# Substitutions in a 75-residue minibinder against a DUF3499 domain-containing protein

The target is a DUF3499 domain-containing protein from *Streptomyces*.

Target sequence: MDRQQILDSRDWEPGICFRHPCKGEVSTAHVETIRPPAGGIQDIRACEECVLAMEEERAAARLRLAEGADRAPHGGS

Starting binder sequence: SRRYDLTIEAPDGEGVNVIIEDAETGSLYDTAFVPKRLARRLRRRLAKYNGKTISEEQAEEAHYIAAEILAELNQ

Folding the sequences together gives this model.
């Protein structure tokens, strides 16, 4: 899924980005629902920049994992 | 046993984010924003965890440390 598809697949609503709260209300999408140790449920929303960055990190992590699996059985530790 | 990555970042200069994620999946475990005037105290209290992979017990401790610091805003 490319960047355009990532953005187009989400419902954008006004809200506070969890990583940039000082921007105030901006266009945000849901990224995670968490249950913090203190209890309750938090709906985590992020701005466009953060949504793209999170998806890029997930894609990079998958690639590193796939490359590690390819190499680990041969010649490695 | 679950492992978590803790990161402290300062993306906008108005404070710091504490971000705790599952080390294998990247799923968000917890997040908190700490204003600039409390950021040095937060960094000191969480220095041992910053940039580290930590246990669930340590992630819970980090949550309560951040909450304790944020509670000072109500004094």
């Amino acid at each position: 899924m490319d960047r355009q598809q990532i953005l187009d697949s989400r419902d954008w609503e006004p809200g506070i980005c969890f990583r940039h709260p000082c921007k105030g209300e901006v266009s945000t999408a849901h990224v995670e629902t968490i249950r913090p140790p203190a209890g309750g449920i938090q709906d985590i929303r992020a701005c466009e920049e953060c949504v793209l960055a999170m998806e890029e990190e997930r894609a990079a992590a998958r690639l590193r994992l796939a490359e590690g699996a390819d190499r680990a059985p041969h010649g490695g530790s | 046993s679950r492992r978590y990555d803790l990161t402290i970042e300062a993306p906008d200069g108005e404070g710091v984010n504490v971000i705790i994620e599952d080390a294998e999946t990247g799923s968000l475990y917890d997040t908190a924003f700490v204003p600039k005037r409390l950021a040095r105290r937060l960094r000191r209290r969480l220095a041992k965890y910053n940039g580290k992979t930590i246990s669930e017990e340590q992630a819970e401790e980090a949550h309560y440390i951040a909450a304790e610091i944020l509670a000072e805003l109500n004094q």

All structures and binding outcomes below are computed, the outcomes from how modelled interfaces scored; none was measured.

## D to E at position 30

The first variant, D to E at position 30, was disfavored by the calculation, so the starting design remained the current lead. Position 30 lies on the binder's third strand, where D30 made only marginal contact with the target's I34, P36 and P37. The model could not place E30 with confidence. The charge is unchanged, so the likelier cause is the longer, more flexible side chain, which may settle less readily here.

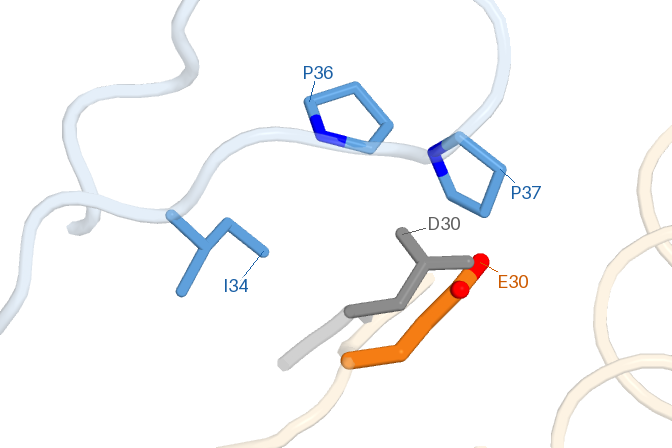
Close-up of D to E at position 30, with the old side chain in gray, the new one in orange and the target's I34, P36 and P37 in blue. Each close-up shows one of several predicted models, with close polar atoms joined by dashes; the text goes by what most predictions agree on, which may be fewer bonds.

## H to S at position 63

H to S at position 63 was predicted to be strongly advantageous, and this variant became the current lead. The residue sits on the binder's second helix. H63 had rested against the target's P37 and A38; S63 kept only the contact with P37. Elsewhere, the backbone of the binder's L28 gained a hydrogen bond to the target's E32, and D30 settled against P36, while P11 lost its contact with H20 and L28 its contact with I34. A smaller side chain may simply fit better beside the proline.

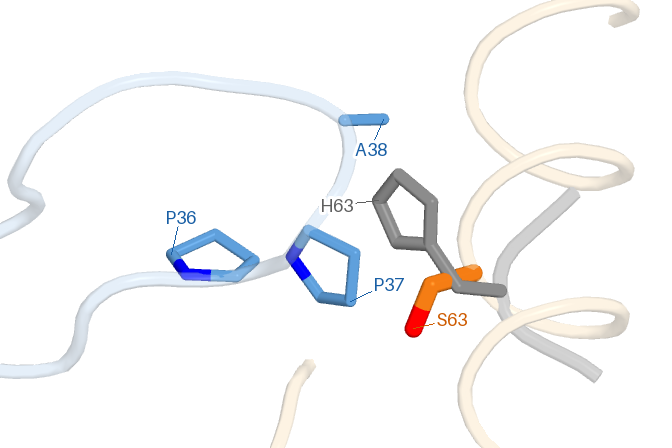
Close-up of H to S at position 63, with the target's P36, P37 and A38.

## L to Y at position 28 and T to M at position 31

With L to Y at position 28 and T to M at position 31, computed binding went down sharply, and the lead was kept. Position 28 is in a loop and position 31 on the third strand. L28 had touched the target's F18 and I44; Y28 reached F18, E32, I44 and M54 and kept the backbone hydrogen bond to E32. M31 still met F18 and I44, as T31 had, and added a backbone hydrogen bond to Q42. The binder's N17 lost its packing against R19, but that seems little beside the contacts gained. The contacts do not explain the drop, and the two substitutions cannot be separated.

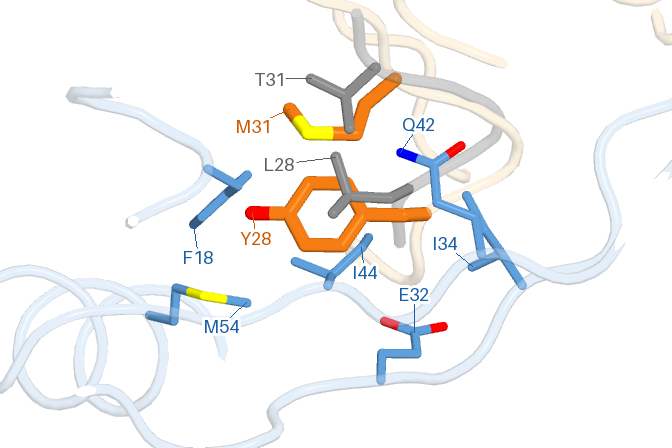
Close-up of L to Y at position 28 and T to M at position 31, with target residues including F18, E32, Q42, I44 and M54.

## E to G at position 9 and Y to L at position 64

The variant with E to G at position 9 and Y to L at position 64 was strongly disfavored, leaving the lead unchanged. On the binder's first strand, E9 had formed a salt bridge with the target's R19; G9 has no side chain to replace it. On the second helix, Y64 had lain against P37 and A38 while its side chain hydrogen-bonded to the backbone of P37. L64 kept the packing but, being nonpolar, lost the hydrogen bond. Contacts from the binder's E14 to C22 and D30 to P36 also disappeared. Either substitution could be responsible.

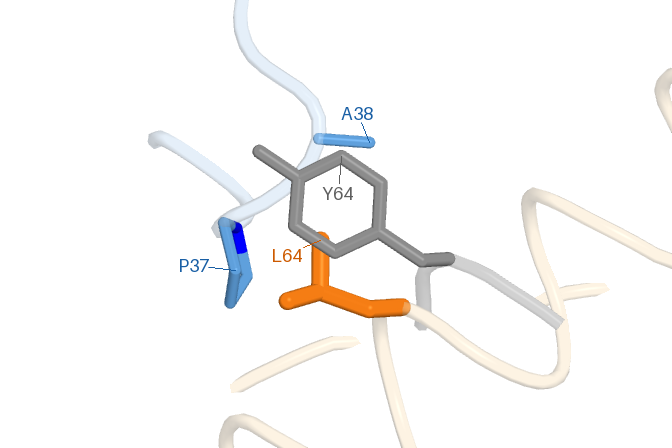
Close-up of Y to L at position 64, with the target's P37 and A38.

## G to N at position 51 and Y to E at position 64

G to N at position 51 together with Y to E at position 64 was predicted to be damaging, though less severely than the previous pair, and was not carried forward. Position 51, on the fourth strand, had no steady contact with the target before or after. At position 64, E lost both the packing on P37 and A38 and the hydrogen bond to the backbone of P37. An acidic side chain probably suits this proline-rich patch less well than an aromatic one, although the change at position 51 was not tested alone.

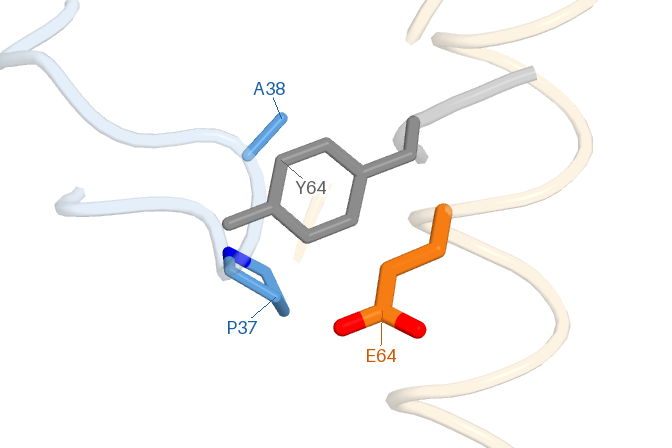
Close-up of Y to E at position 64, with the target's P37 and A38.

## E to R at position 9 and P to S at position 11

For E to R at position 9 with P to S at position 11, computed binding fell by a large margin, and the lead stood. R9 replaced the salt bridge to the target's R19 with a like charge nearby, a probable source of repulsion. In the loop that follows, P11 had only grazed R19 and H20, and S11 was just as marginal against R19 and P21. The binder's N17 lost its hydrogen bond to the backbone of R19, and I19 its packing there. The pairing leaves the share of each substitution open.

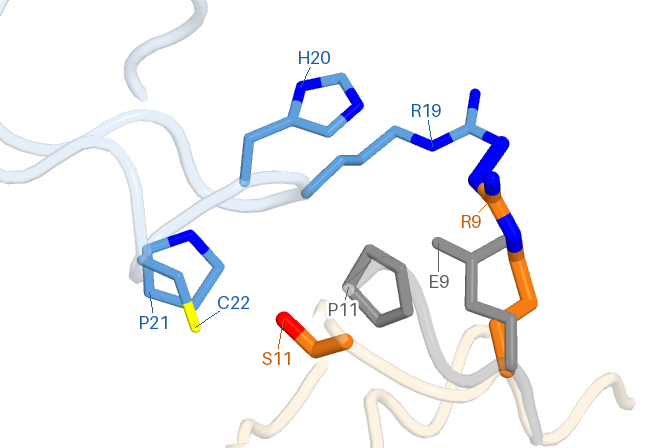
Close-up of E to R at position 9 and P to S at position 11, with the target's R19, H20, P21 and C22.

## G to R at position 26 and T to V at position 31

The variant carrying G to R at position 26 and T to V at position 31 was strongly favored by the calculation and became the current lead. In its loop, G26 had made no steady contact; the backbone of R26 hydrogen-bonded to the target's R58. On the third strand, T31 had touched F18 and I44, whereas V31 kept only F18. The binder's E24 also gained packing against L65. A nonpolar V may suit the aromatic F18 better than T, but the gain belongs to the pair.

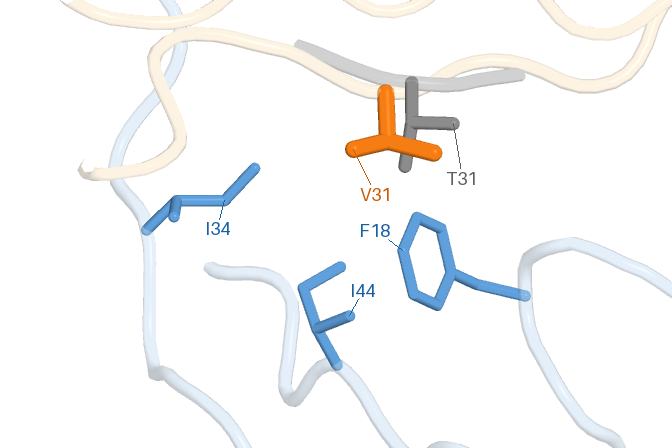
Close-up of T to V at position 31, with the target's F18, I34 and I44.

## D to E at position 30, on the current lead

Tried again in the new background, D to E at position 30 was strongly disfavored, and the lead did not change. This time E30 was placed, and it rested against the target's P36 just as D30 had. Around it, the binder's E14 lost its contact with C22, the side chain of N17 shifted its hydrogen bond from the backbone of R19 to that of F18, and V31 gained a backbone hydrogen bond to Q42. These mixed changes do not account for so large a loss.

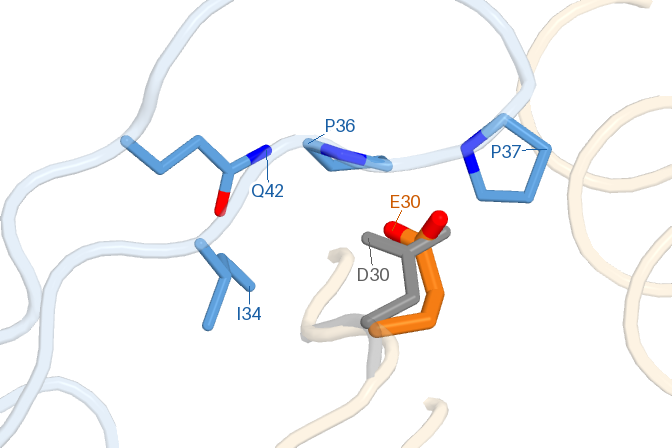
Close-up of D to E at position 30 in the later background, with the target's I34, P36, P37 and Q42.

## E to D at position 14 and R to F at position 26

E to D at position 14 and R to F at position 26 were together predicted to be tolerated: computed binding was essentially level, and the lead was retained. Both positions are in loops. D14 kept E14's contact with the target's C22. F26 kept the backbone hydrogen bond to R58 and added packing on E57 and A61, while the binder's D12 newly touched K23. The hydrogen bond at position 26 comes from the backbone, which may be why the change of side chain mattered little.

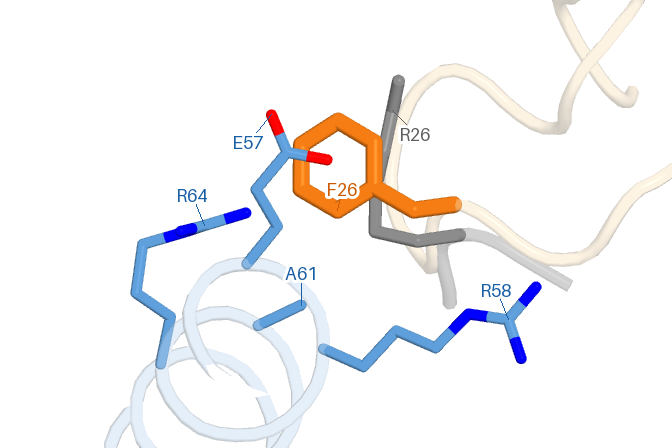
Close-up of R to F at position 26, with the target's E57, R58, A61 and R64.

## L to R at position 28 and A to F at position 67

The variant with L to R at position 28 and A to F at position 67 was predicted to be severely damaging and was dropped. L28 had packed among the target's F18, E32, I44 and M54, with a backbone hydrogen bond to E32. Neither R28 nor F67 could be placed with confidence; A67, on the second helix, had only skimmed A38. A charged side chain is a poor match for the nonpolar part of the site around L28, though F67 may have contributed.

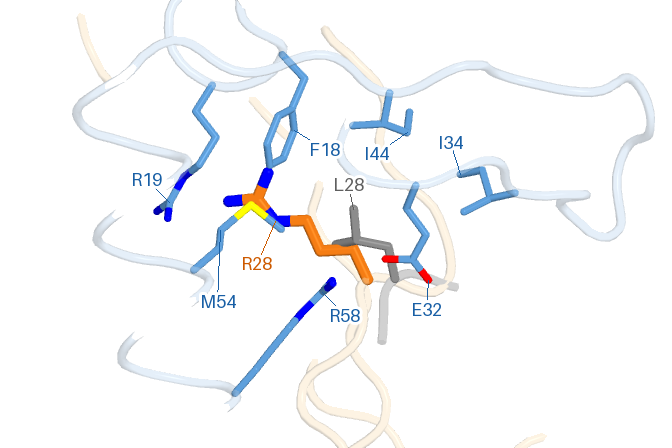
Close-up of L to R at position 28, the variant laid onto the earlier design's pose, with target residues including F18, E32, I44 and M54.

## L to T at position 28 and E to D at position 60

With L to T at position 28 and E to D at position 60, computed binding again dropped steeply, and the lead held. T28 kept the backbone hydrogen bond to the target's E32 and made a further hydrogen bond to that residue, but it exchanged the packing on F18, E32, I44 and M54 for contact with I34 alone. On the second helix, D60 still lay against P37, as E60 had. The smaller, more polar T probably fills the nonpolar site less well, but the effect of D60 was not isolated.

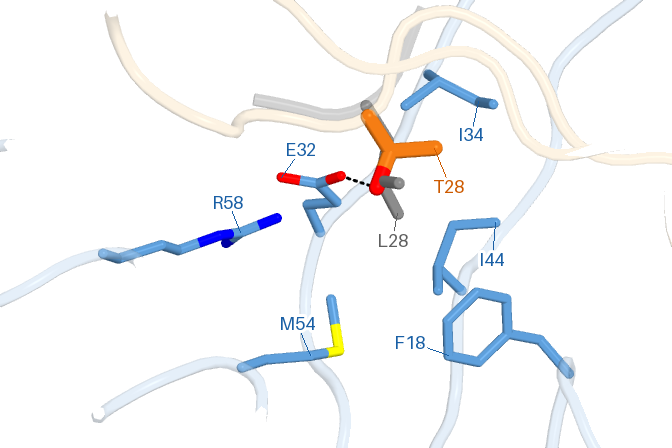
Close-up of L to T at position 28, with target residues including F18, E32, I34, I44 and M54.

## E to K at position 21

E to K at position 21 left computed binding about where it was, so the lead was kept. On the second strand, E21 sits near the target's E57, an unfavorable pairing of like charges. K21 turned it into a salt bridge. The expected benefit of opposite charges did not appear in the outcome, perhaps because this contact contributes little.

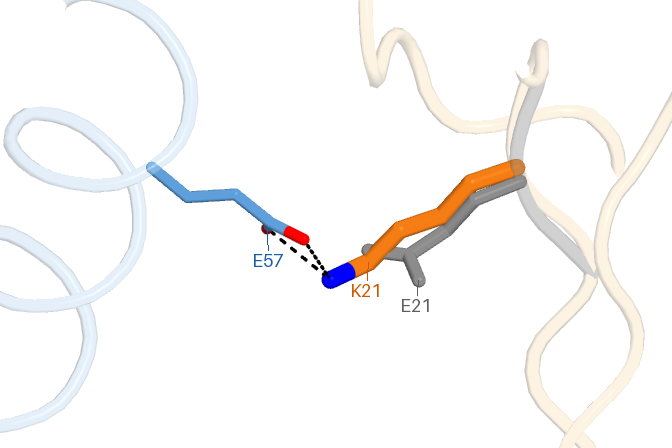
Close-up of E to K at position 21, with the target's E57.

## R to W at position 26 and F to R at position 33

The variant combining R to W at position 26 with F to R at position 33 was strongly disfavored and not adopted. W26 packed against the target's E57 and kept the backbone hydrogen bond to R58. On the third strand, R33 still lay against P21, as F33 had. The binder's E9 added packing on R19, and E21 moved away from E57. Exchanging an aromatic side chain for a charged one beside a proline may be costly, but the contacts do not show it, and W26 shares the doubt.

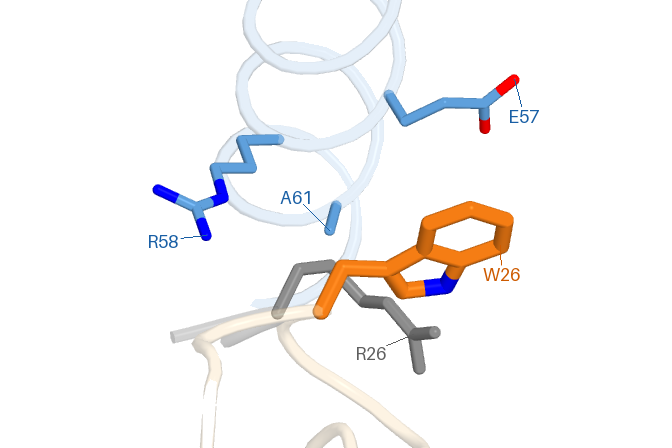
Close-up of R to W at position 26, with the target's E57, R58 and A61.

## L to W at position 28 and S to F at position 63

L to W at position 28 with S to F at position 63 was predicted to be severely damaging, and the lead survived. The model could place neither new side chain with confidence. That put in doubt L28's packing on the target's F18, E32, I44 and M54, its backbone hydrogen bond to E32, and S63's contact with P37. Both replacements are much bulkier, so crowding is a plausible cause at either position.

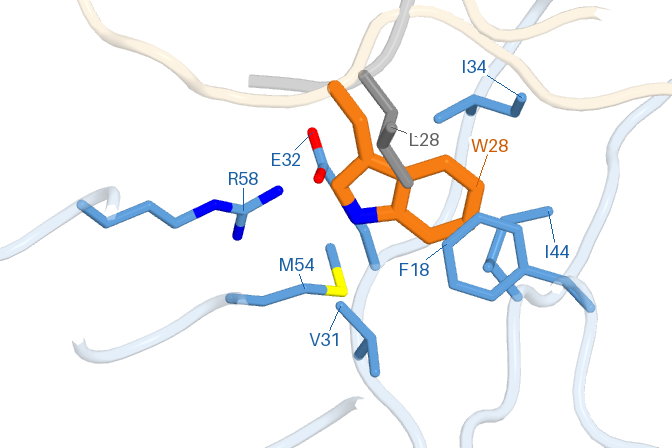
Close-up of L to W at position 28, the variant laid onto the earlier design's pose, with target residues including F18, E32, I44 and M54.

## E to M at position 9 and E to D at position 21

For E to M at position 9 and E to D at position 21, computed binding went down, and the lead stayed in place. M9 packed on the target's R19 but, being uncharged, could not keep the salt bridge. D21 no longer sat near E57, which removed a like-charge contact. The binder's E14 also lost its contact with C22. Losing the charge pair at R19 is the likelier cause, though the pair was tested together.

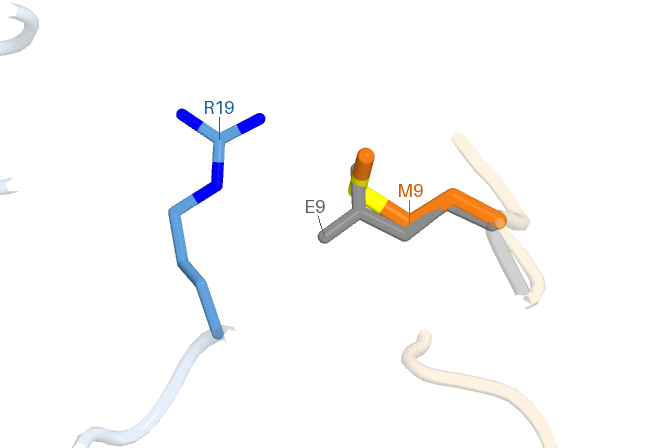
Close-up of E to M at position 9, with the target's R19.

## E to I at position 9

Made alone, E to I at position 9 was also disfavored, and the lead was unchanged. I9 only brushed the target's R19, where E9 had formed a salt bridge. The binder's E21 formed a salt bridge with R19 instead, and the side chain of N17 gained a hydrogen bond to the backbone of F18. Neither made up for the loss, which suggests that an acidic residue is preferred at position 9 itself.

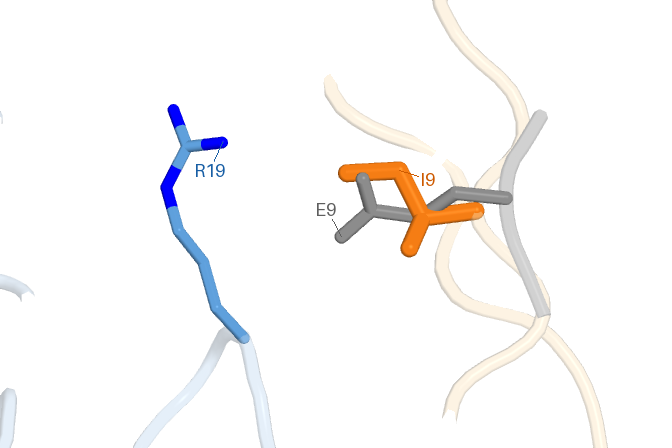
Close-up of E to I at position 9, with the target's R19.

## R to G at position 26 and Y to R at position 64

The variant with R to G at position 26 and Y to R at position 64 was strongly disfavored, and the lead was kept. G26 lost the backbone hydrogen bond to the target's R58. R64 lost the packing on P37 and A38 and the hydrogen bond to the backbone of P37. The binder's E21 also moved away from E57. Losing the aromatic ring at position 64 probably hurt, but G26 may have added to the damage.

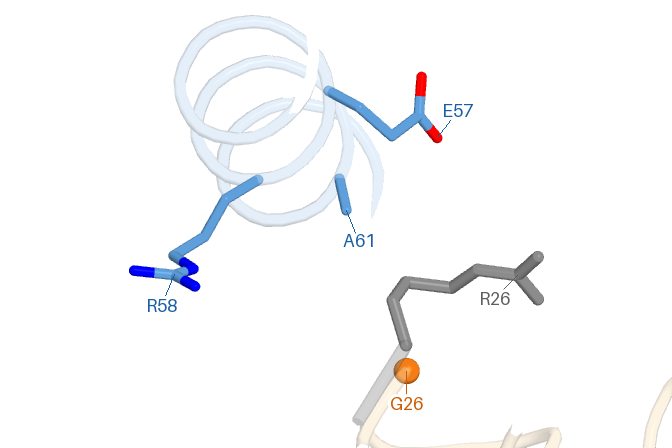
Close-up of R to G at position 26, with the target's E57, R58 and A61.

## D to I at position 30 and V to Y at position 31

D to I at position 30 and V to Y at position 31 together sent computed binding down by a large margin, and the lead remained. I30 still rested on the target's P36. Y31 packed on F18 and I44, hydrogen-bonded through its side chain to the backbone of F18, and added a backbone hydrogen bond to Q42. Meanwhile the binder's E14 lost C22, N17 its hydrogen bond to the backbone of R19, and F33 its packing on P21. The bulkier Y31 may have disturbed these neighbors, but I30 cannot be excluded.

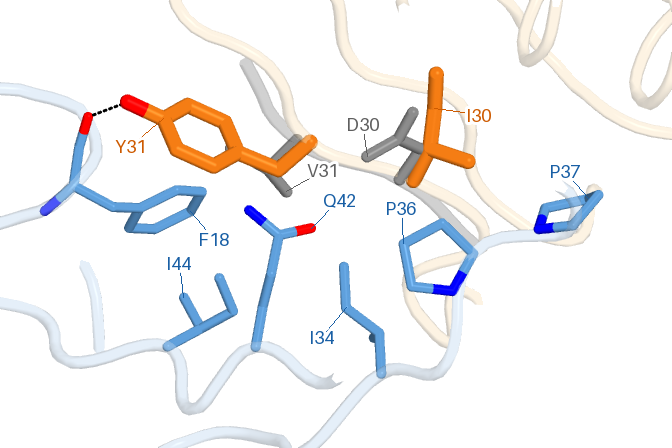
Close-up of D to I at position 30 and V to Y at position 31, with target residues including F18, P36, Q42 and I44.

## D to T at position 12 and D to A at position 30

The variant with D to T at position 12 and D to A at position 30 was predicted to be strongly damaging and was not carried forward. In its loop, D12 had packed on the target's C22 and hydrogen-bonded through its side chain to the backbone of that residue; T12 kept only the packing. A30 made slight contact with I34 and P36, where D30 had rested on P36. The lost hydrogen bond is a plausible cause, but the smaller side chain at position 30 may also count.

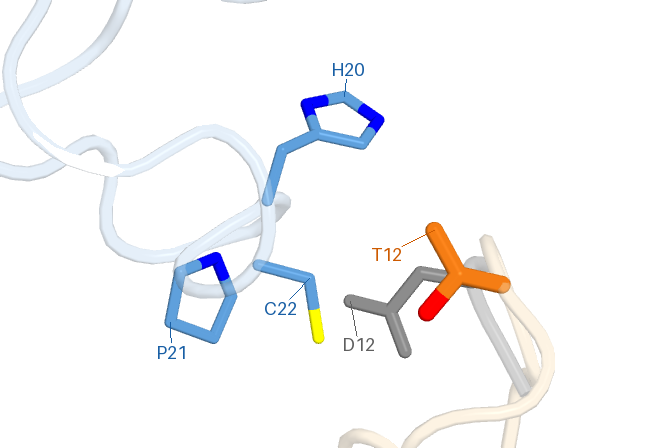
Close-up of D to T at position 12, with the target's H20, P21 and C22.

## Final design

The overall best was the variant that added R26 and V31 to S63. It was strongly favored over the starting design, and its interface was modelled with confidence.

Final binder sequence: SRRYDLTIEAPDGEGVNVIIEDAETRSLYDVAFVPKRLARRLRRRLAKYNGKTISEEQAEEASYIAAEILAELNQ

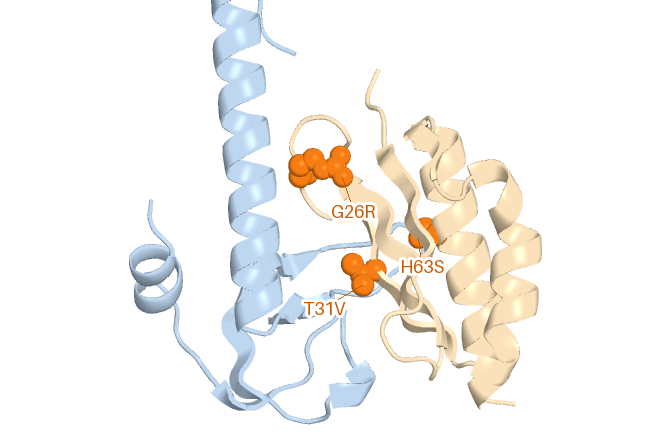
The whole final complex, with the target in pale blue, the binder in pale orange and the side chains that differ from the start as orange spheres.

## What this target wants from a binder

The predictions favor a nonpolar, mid-sized side chain at position 28, where L meets the target's F18, I44 and M54. Y, R, T and W all did worse there, each alongside another substitution. Position 9 calls for an acidic residue facing the target's R19: I alone was disfavored, and G, R and M fared no better in pairs. At position 64, Y combines packing on P37 and A38 with a hydrogen bond to the backbone of P37, and L, E and R all lost ground in pairs.

D is preferred at position 30. E was disfavored twice on its own, for reasons the contacts leave unclear, and I and A did poorly in combination. D12, with its hydrogen bond to the backbone of C22, and F33, beside P21, also look worth keeping, although each was changed only once and in a pair.

At position 63, small S was favored over H, and F appeared in a failed pair. V31 arrived with R26, so their credit is shared; M and Y at position 31 came with losses. Position 26 seems more permissive, since F was tolerated alongside D14. Charge at position 21 appears to matter little.

The predictions therefore advise against removing the negative charge near R19, placing charged or bulky groups where L28 sits, or giving up the aromatic ring beside P37. They also warn that added contacts do not guarantee stronger computed binding.